# Side-chain changes in an antibody Fv against an ArsC family transcriptional regulator

The target is an ArsC family transcriptional regulator from Cyanobacteriota: MSDRLRVWSYNRCSTCRRALAWLQDRGQDHDLFDITSAPPLAADLAHAMDQLGRKALFNTSGQSYRALGAAAVKAMSDAEALEALSSDGKLIKRPFVICPDGTVLVGFKPEVWSETLSG

The starting Fv, with heavy (H:) and light (L:) chains each numbered sequentially: VH: QVQLVQSGAEVKKPGSSVKVSCKASGGTSTYYIVHWVRQAPGQGLEWIGRIFPDLGITNYNQKFKGRATITADKSTSTAYMELSSLRSEDTAVYYCARRDLDDSVPSEYWGQGTLVTVSS VL: QIQLTQSPSSLSASVGDRVTITCSASSSVDNVYWYQQKPGKAPKAWIYYADSLYSGVPSRFSGSGSGTDYTLTISSLQPEDFATYYCQQNDGLRVTFGGGTKVEIK

Backbone model:
Amino acid sequence: MSDRLRVWSYNRCSTCRRALAWLQDRGQDHDLFDITSAPPLAADLAHAMDQLGRKALFNTSGQSYRALGAAAVKAMSDAEALEALSSDGKLIKRPFVICPDGTVLVGFKPEVWSETLSG
Amino acid sequence: QVQLVQSGAEVKKPGSSVKVSCKASGGTSTYYIVHWVRQAPGQGLEWIGRIFPDLGITNYNQKFKGRATITADKSTSTAYMELSSLRSEDTAVYYCARRDLDDSVPSEYWGQGTLVTVSS
Amino acid sequence: QIQLTQSPSSLSASVGDRVTITCSASSSVDNVYWYQQKPGKAPKAWIYYADSLYSGVPSRFSGSGSGTDYTLTISSLQPEDFATYYCQQNDGLRVTFGGGTKVEIK
């Protein structure tokens, strides 16, 4: 599959801009996707959900999440969560990153990214 | 309802390899993870590794990297764990555990366990 | 690798007692599970996503926590709750289990 870091971002997201600048500063090669027009596939989201749990995947500060409400999201089955996240990229916490080894990074935490991407 | 049936108990000599199978029946999930976990006599649970068959992603406990190989055959709903260069401290019950990720009802299934005994 | 420390390692309590088991992670985790294991049997999935019960798990069990500190609580201990309980974290690259907490009924 991909030997490259895959990054889903949104250009109006300040956290995403900081993360992309951080990647550029370190010369980290990657493929970049717009999370709203080309969201992660259901398989990628299922993998991430197993890795991090559902709660970590949701963009709780976004309009799509606020429209659903925290109680509705908590009541979702895993199947319902996958459907919601794959159908509306605005629900996905960003930047959303899949490393070649399958490690998932969600949100920008420089210390975590440095340890995970070192080498 | 998914049922996991593992291959039978094995007695092995040090330095050899063992391959344990884990066959699922009744499952309809597209996205699932299969974990391998072992338990030495009187000890706690120790994770060996996992596979996400849909994407072919495997991850291993560093302790077993280089000795453990986890594979899956989606067409037969069977996962495998092979452990090489066996030592007496590898004597344990080996479990497979499957968590379905696209179920409407949360579910996780464990196999019955496979005793692997490593003795001279 | 994230380490999970369970406390206590064993305990004895009377039927009806409130029992609390803790699981402390060496660094922050997002995805915590609990398992029940009886002697000679495979573990059973008990709690997922820190606080949600699998189907068939009695309502006297609850889970809570975030970050590094998680708990499993039995509100009114029953004889059938004699077992060892394990916490597990999954950081996607590696999975670790706590050392287990053996619960014995007086």

All structures and effects on binding described here are computed predictions, not measurements.

## H:Leu55Tyr

Versus the starting design, the H:Leu55Tyr variant is probably the weaker binder. H:Leu55, in CDR-H2, rests against Ala43 in a target helix (target residues carry no prefix). The variant cannot be placed reliably on the target, so the tyrosine's contacts are unknown, though its ring may be too bulky here. The starting sequence remains the working design.

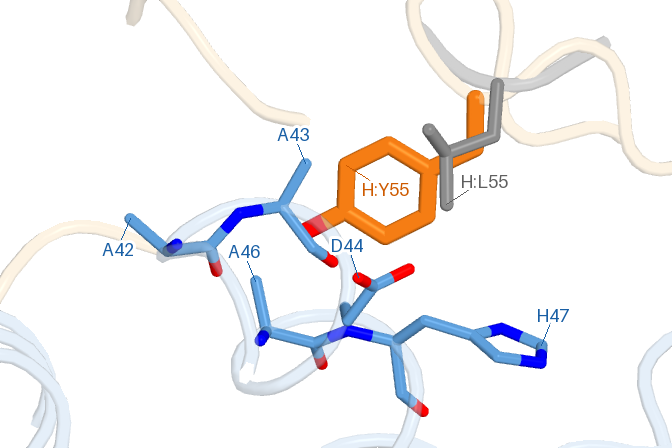
H:Leu55Tyr overlaid on the earlier pose, with the old side chain gray, the new one orange, and target residues including Ala43 and His47 blue. In every panel, a dashed line is a polar contact in that particular model; the description keeps to bonds found in a majority of the models.

## H:Asp102His

Predicted binding strength for the H:Asp102His variant is lower than for the working design. H:Asp102, in CDR-H3, only grazes the target's Ala79 and Leu82, and the histidine version has no trustworthy pose. Such light contacts do not explain the loss. The aspartate stays.

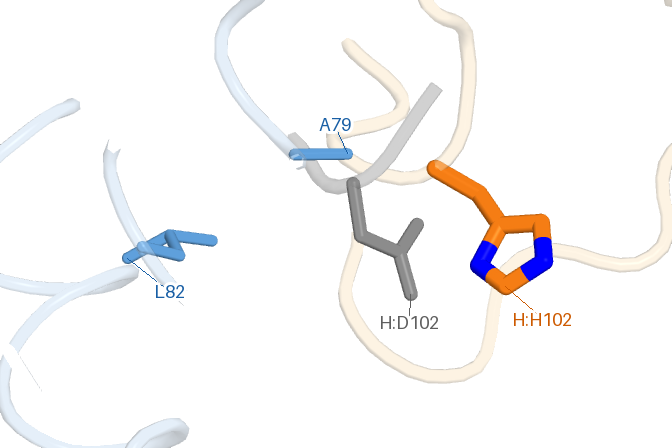
H:Asp102His beside the target's Ala79 and Leu82.

## H:Phe52Arg/H:Asp102Gln

For binding to the target, H:Phe52Arg/H:Asp102Gln is predicted to be detrimental. H:Phe52 in CDR-H2 lies against the target's His47, and a flexible, charged arginine may be a poor substitute for that aromatic face. However, the variant's placement is uncertain and the CDR-H3 change comes with it, so neither can be blamed alone. Both are dropped.

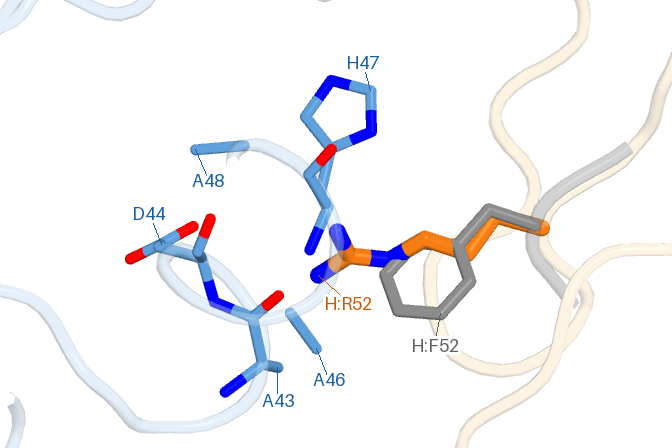
H:Phe52Arg overlaid on the earlier pose, near the target's Ala43, Asp44 and His47.

## H:Arg99Lys

Carrying H:Arg99Lys, the binder is expected to be impaired relative to the working design. H:Arg99 in CDR-H3 forms a salt bridge with the target's Asp50. Lysine keeps the charge, yet no dependable complex emerges. The bridge plausibly needs arginine's longer reach or its flat, hydrogen-bonding guanidinium group, and arginine is retained.

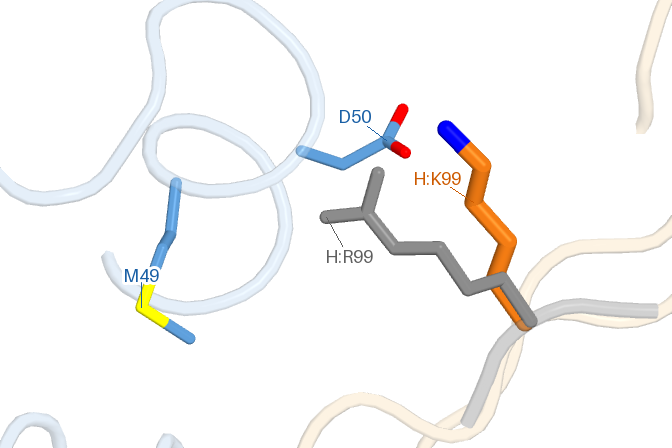
H:Arg99Lys superimposed on the earlier pose, with the target's Met49 and Asp50.

## L:Ser52Gly

Once L:Ser52Gly is in the sequence, computed affinity is lower. L:Ser52 in CDR-L2 makes only glancing contact with the target's Lys74, and the variant's pose is unresolved. Glycine might loosen the loop that holds neighboring L:Asp51 in a salt bridge with Lys74. The serine is kept.

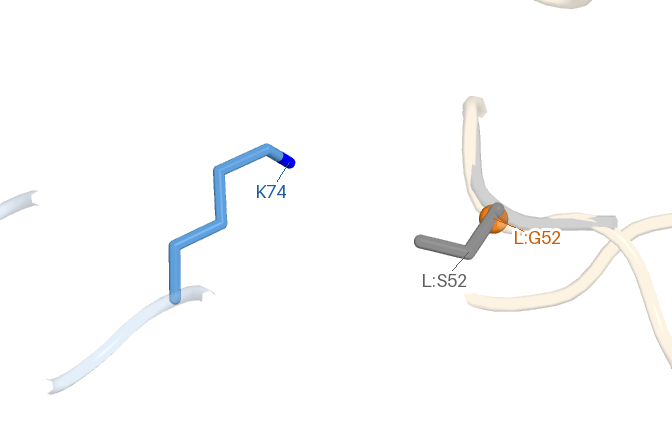
L:Ser52Gly overlaid on the earlier pose, next to the target's Lys74.

## H:Tyr31Val/H:Asp102Tyr

For modelled binding, H:Tyr31Val/H:Asp102Tyr is harmful. H:Tyr31 in CDR-H1 covers a nonpolar target patch made of Ala42, Ala43, Ala46 and Leu82, which valine may be too small to span. With no reliable pose and a simultaneous change in CDR-H3, the cause stays open. Neither change is carried forward.

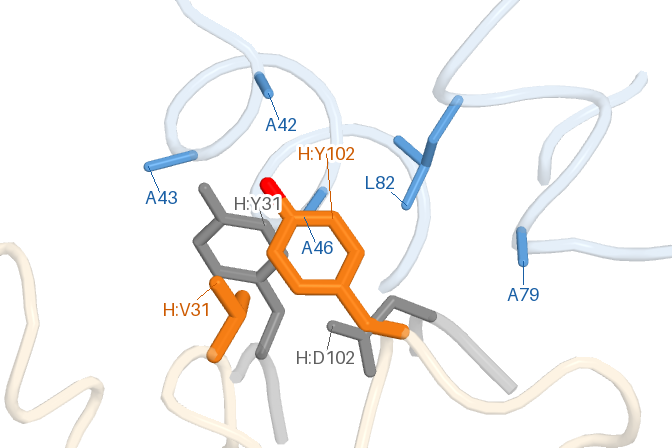
H:Tyr31Val/H:Asp102Tyr with the target's Ala42, Ala43, Ala46, Ala79 and Leu82.

## H:Asp103Gly/L:Gly92Arg

Versus the working design, the H:Asp103Gly/L:Gly92Arg variant is predicted to be the stronger binder. In CDR-H3, H:Gly103 keeps the aspartate's main-chain hydrogen bond to the backbone of target Ala79, a bond that needs no side chain. In CDR-L3, L:Gly92 hardly reaches the target's Gln51, whereas L:Arg92 lies against Thr103 and forms a salt bridge with Glu115.

Next door, L:Leu93 gains contact with the target's Gln51, Gly102 and Thr103, while L:Asn31 loses its hydrogen bond to the Asp50 backbone. The new CDR-L3 contacts are a plausible source of the gain, but neither change is tested alone. Both enter the working design.

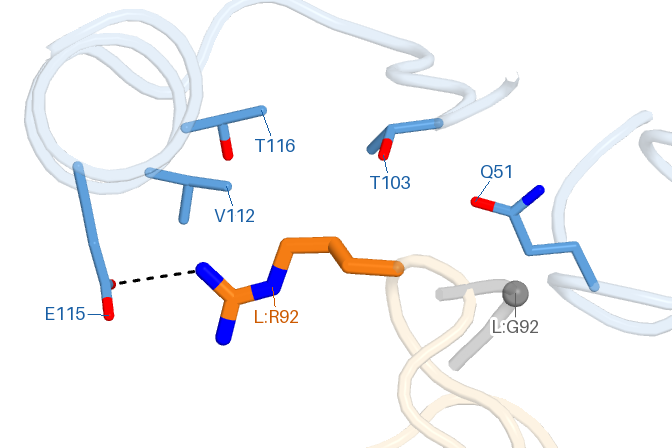
L:Gly92Arg among the target's Gln51, Thr103, Glu115 and Thr116.

## H:Leu55Asp

Computed binding strength for the H:Leu55Asp variant is far lower than for the working design. The leucine now touches both Ala43 and His47 of the target, while the aspartate version finds no convincing pose. A carboxylate is costly to bury and could be repelled by the target's nearby Asp44. Together with the tyrosine result, this suggests a preference for a medium-sized nonpolar side chain, and leucine stays.

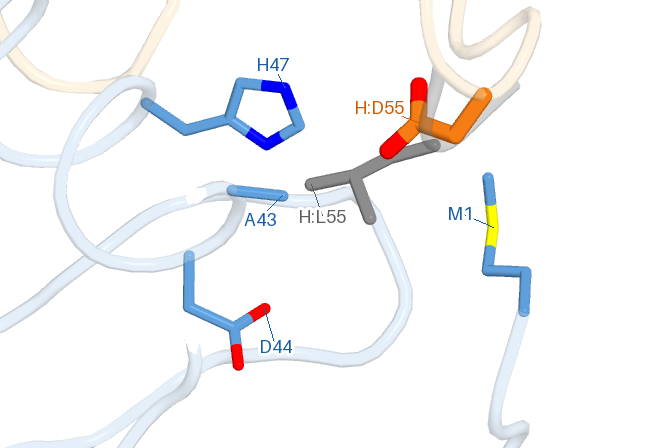
H:Leu55Asp near the target's Ala43, Asp44 and His47.

## L:Asn90Glu

For binding to the target, L:Asn90Glu is predicted to be strongly detrimental. L:Asn90 in CDR-L3 hydrogen-bonds to the backbone of target Asp50. The variant cannot be positioned with confidence, but chemistry offers a likely reason: glutamate lacks the amide's hydrogen-bond donor and brings negative charge toward an acidic residue. The change is discarded.

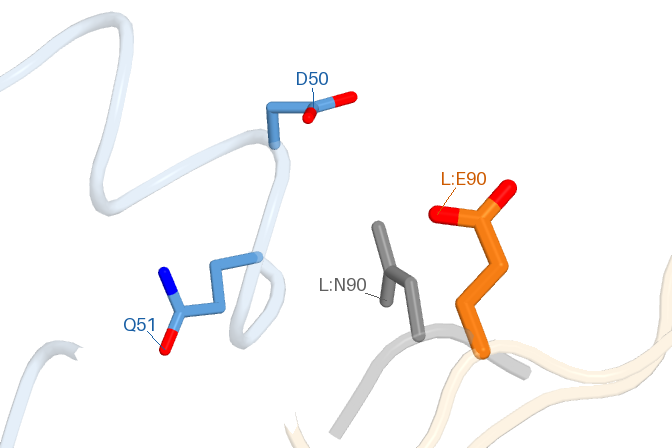
L:Asn90Glu beside the target's Asp50 and Gln51.

## L:Asp91Gln

Carrying L:Asp91Gln, the binder is greatly improved in predicted binding over the working design. This CDR-L3 residue does little directly: aspartate brushes the target's Gln51 and Leu52, and glutamine brushes only Leu52. The new contacts arise elsewhere, as L:Tyr33 hydrogen-bonds to the backbone of target Asp50 and L:Arg92 settles against Thr116.

Removing a negative charge near an acidic part of the target may let the surrounding loops sit better, which would explain how a residue with so little contact can matter so much. The working design takes up L:Gln91.

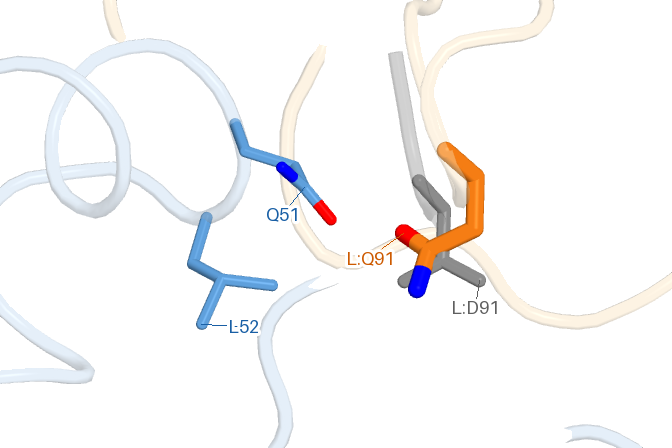
L:Asp91Gln with the target's Gln51 and Leu52.

## H:Asn59His

Once H:Asn59His is in the sequence, affinity is expected to be lower. In the working design, H:Asn59 of CDR-H2 only skims the target's loop residue Asp101, and histidine makes a hydrogen bond to that residue's backbone. However, H:Leu55 loses its packing with Ala43, H:Ile57 with His47, and L:Arg92 with Thr103. The new bond apparently does not repay those losses, so asparagine remains.

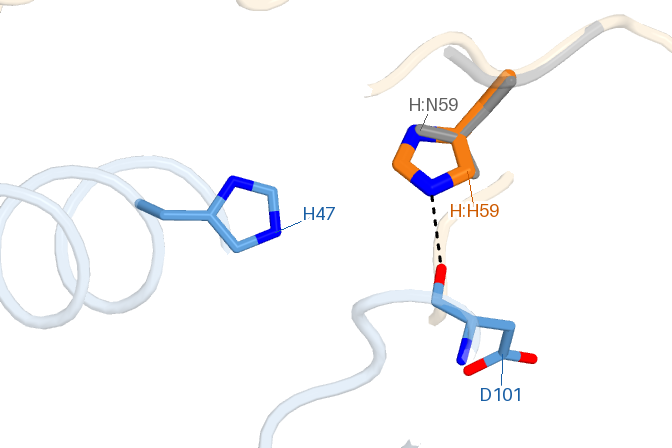
H:Asn59His near the target's His47 and Asp101.

## H:Asp102Tyr

For modelled binding, H:Asp102Tyr on its own is very harmful. Where aspartate lightly touches the target's Ala79 and Leu82, tyrosine presses against Ala46, Met49, Asp78, Ala79 and Leu82 and hydrogen-bonds to the backbones of Ala46 and Asp50. H:Tyr31 also picks up contact with Leu82.

In exchange, H:Gly103 loses its main-chain bond to Ala79, H:Leu101 comes away from Ala46, and L:Asp30 from Leu52. The ring may make room for itself by displacing CDR-H3, so a well-connected side chain need not mean a better interface. The change is not kept.

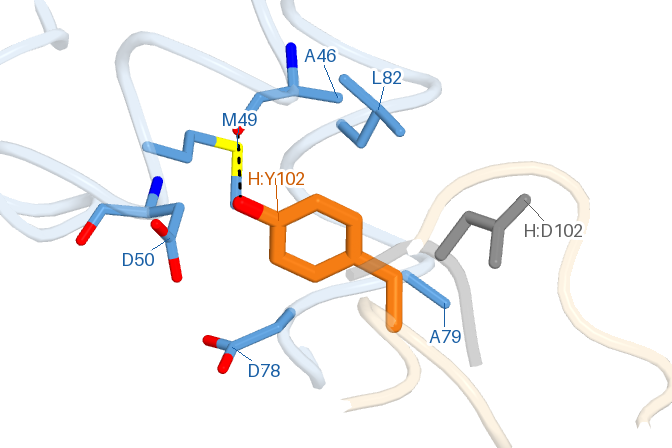
H:Asp102Tyr among the target's Ala46, Met49, Asp50, Asp78, Ala79 and Leu82.

## H:Asp102Glu

Versus the working design, the H:Asp102Glu variant is predicted to be much the weaker binder. Glutamate keeps both the charge and the marginal contact with the target's Ala79 and Leu82, so the contacts do not explain the result. Every replacement tried here is larger than aspartate, which hints that the loop's shape depends on a short side chain. H:Asp102 stays.

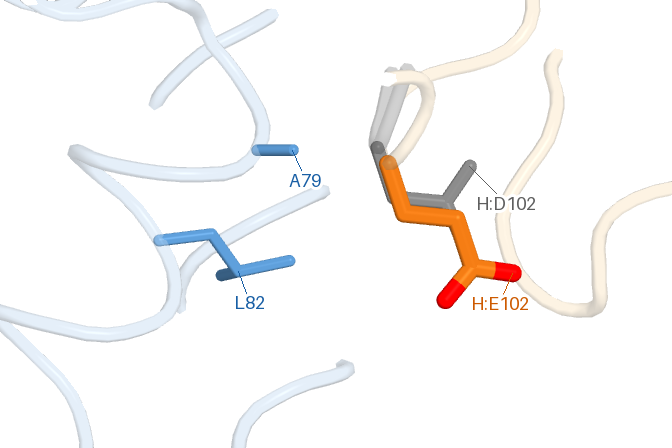
H:Asp102Glu beside the target's Ala79 and Leu82.

## H:Leu101Lys

Modelled binding strength for the H:Leu101Lys variant is higher than for the working design. H:Leu101 in CDR-H3 rests against the target's Ala46 and Asp50. Lysine preserves that packing and adds salt bridges to Asp50 and Asp78. It probably suits the site because its hydrocarbon stem stands in for leucine while its charged tip reaches the carboxylates.

Elsewhere, L:Asp30 gains packing with the target's Ala56 and L:Tyr49 with Asp78, although H:Arg50 gives up its own salt bridge to target Asp50. H:Lys101 joins the working design.

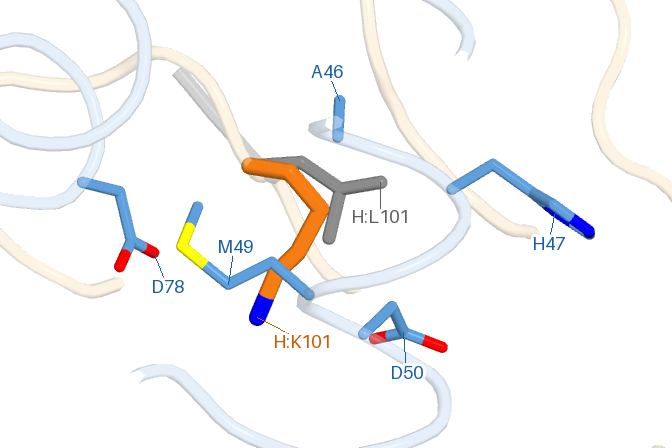
H:Leu101Lys with the target's Ala46, Asp50 and Asp78.

## L:Asn31Pro

For binding to the target, L:Asn31Pro is computed to be detrimental. In the working design, L:Asn31 of CDR-L1 once again hydrogen-bonds to the backbone of target Asp50, and it lies against Leu52 and Gly53. Proline keeps the packing but has no donor for the bond.

H:Lys101 also loses contact with Ala46, and L:Asp30 with Leu52 and Ala56, although the H:Arg50 salt bridge returns. The missing bond and a more constrained loop may both contribute. Asparagine is retained.

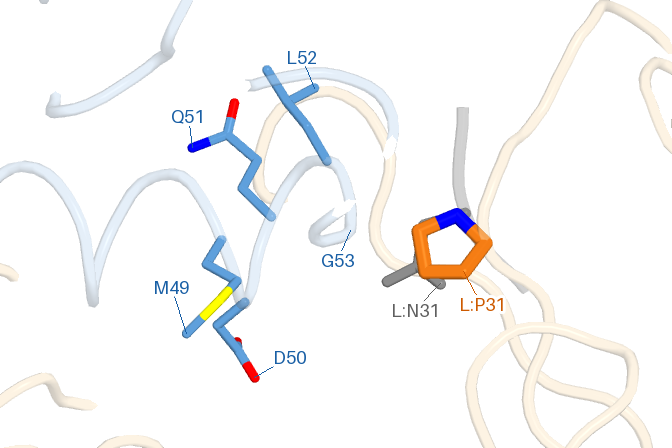
L:Asn31Pro alongside the target's Asp50, Leu52 and Gly53.

## L:Tyr49Lys

Once L:Tyr49Lys is in the sequence, predicted affinity is far lower. L:Tyr49 in CDR-L2 spreads across the target's Met49, Gly53, Arg54 and Asp78 and hydrogen-bonds to Asp78. Lysine scarcely meets Arg54 and Asp78 and forms no salt bridge.

H:Arg50 regains its bridge to target Asp50, but H:Lys101 parts from Ala46, and L:Asp30 from Leu52 and Ala56. A positive charge near Asp78 seems unable to replace the ring's broad surface, and tyrosine stays.

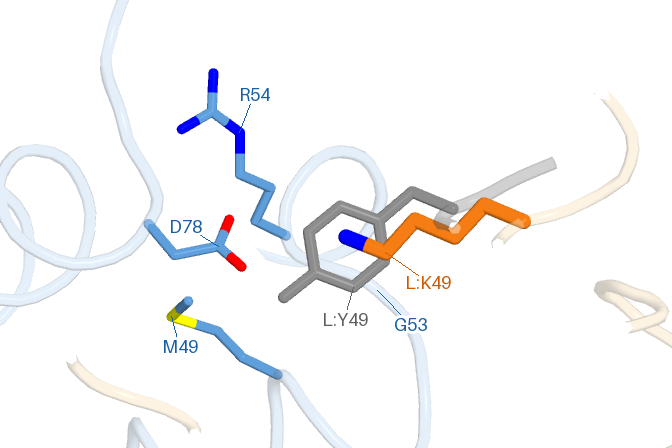
L:Tyr49Lys with the target's Met49, Gly53, Arg54 and Asp78.

## L:Tyr49Gln

For predicted binding, L:Tyr49Gln is very harmful. Glutamine makes only faint contact with the target's Gly53 and Arg54, and the hydrogen bond to Asp78 disappears. H:Lys101 loses its packing with Ala46 and its salt bridge to Asp50, which pairs with H:Arg50 again, and L:Asp30 leaves Ala56. Since charged and neutral replacements both fare badly, the missing tyrosine ring is the likely common cause. The working design is unchanged.

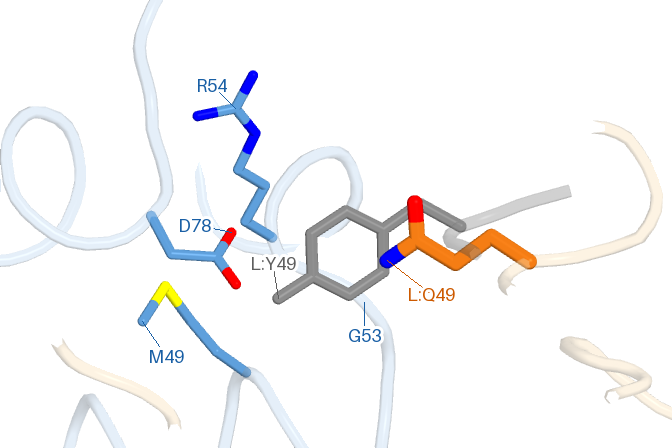
L:Tyr49Gln near the target's Met49, Gly53, Arg54 and Asp78.

## The final design: H:Leu101Lys/H:Asp103Gly/L:Asp91Gln/L:Gly92Arg

The best design of the series carries H:Leu101Lys/H:Asp103Gly/L:Asp91Gln/L:Gly92Arg. It is predicted to bind far better than the start, and its interface is modelled with confidence.

Final sequence: VH: QVQLVQSGAEVKKPGSSVKVSCKASGGTSTYYIVHWVRQAPGQGLEWIGRIFPDLGITNYNQKFKGRATITADKSTSTAYMELSSLRSEDTAVYYCARRDKDGSVPSEYWGQGTLVTVSS VL: QIQLTQSPSSLSASVGDRVTITCSASSSVDNVYWYQQKPGKAPKAWIYYADSLYSGVPSRFSGSGSGTDYTLTISSLQPEDFATYYCQQNQRLRVTFGGGTKVEIK

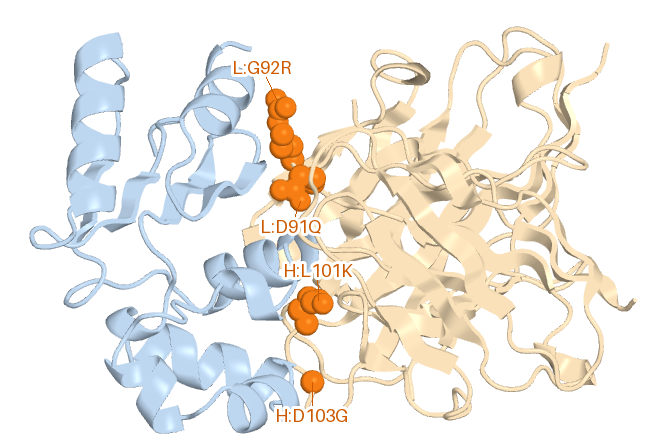
The whole final complex, with the target pale blue, the binder pale orange, and side chains that differ from the start as orange spheres.

## What this target wants from a binder

The predictions favor a binder organized around the target's helical Asp50. Its carboxylate pairs with H:Arg99 and H:Lys101, and its backbone hydrogen-bonds with L:Asn31, L:Tyr33 and L:Asn90, so these positions call for positive charges and hydrogen-bond donors, respectively. Charge pairing continues outward, from H:Lys101 to Asp78 and from L:Arg92 to Glu115, although that arginine is only assessed together with H:Gly103. At L:91, neutral glutamine is strongly preferred to aspartate.

Around this polar center, the favored design places aromatic and aliphatic side chains. The clearest case is L:Tyr49, which covers the target's Met49, Gly53, Arg54 and Asp78. H:Leu55 fits against Ala43 and His47. H:Tyr31 on the alanine patch and H:Phe52 on His47 also appear useful, though they are replaced only in paired changes.

The predictions disfavor acidic residues at H:55 and L:90, larger side chains at H:55, H:59 and H:102, and loss of the ring at L:49, as well as proline at L:31 and glycine at L:52. Even changes that preserve charge, H:Arg99Lys and H:Asp102Glu, lower predicted binding, which suggests that side-chain length and shape must fit as well.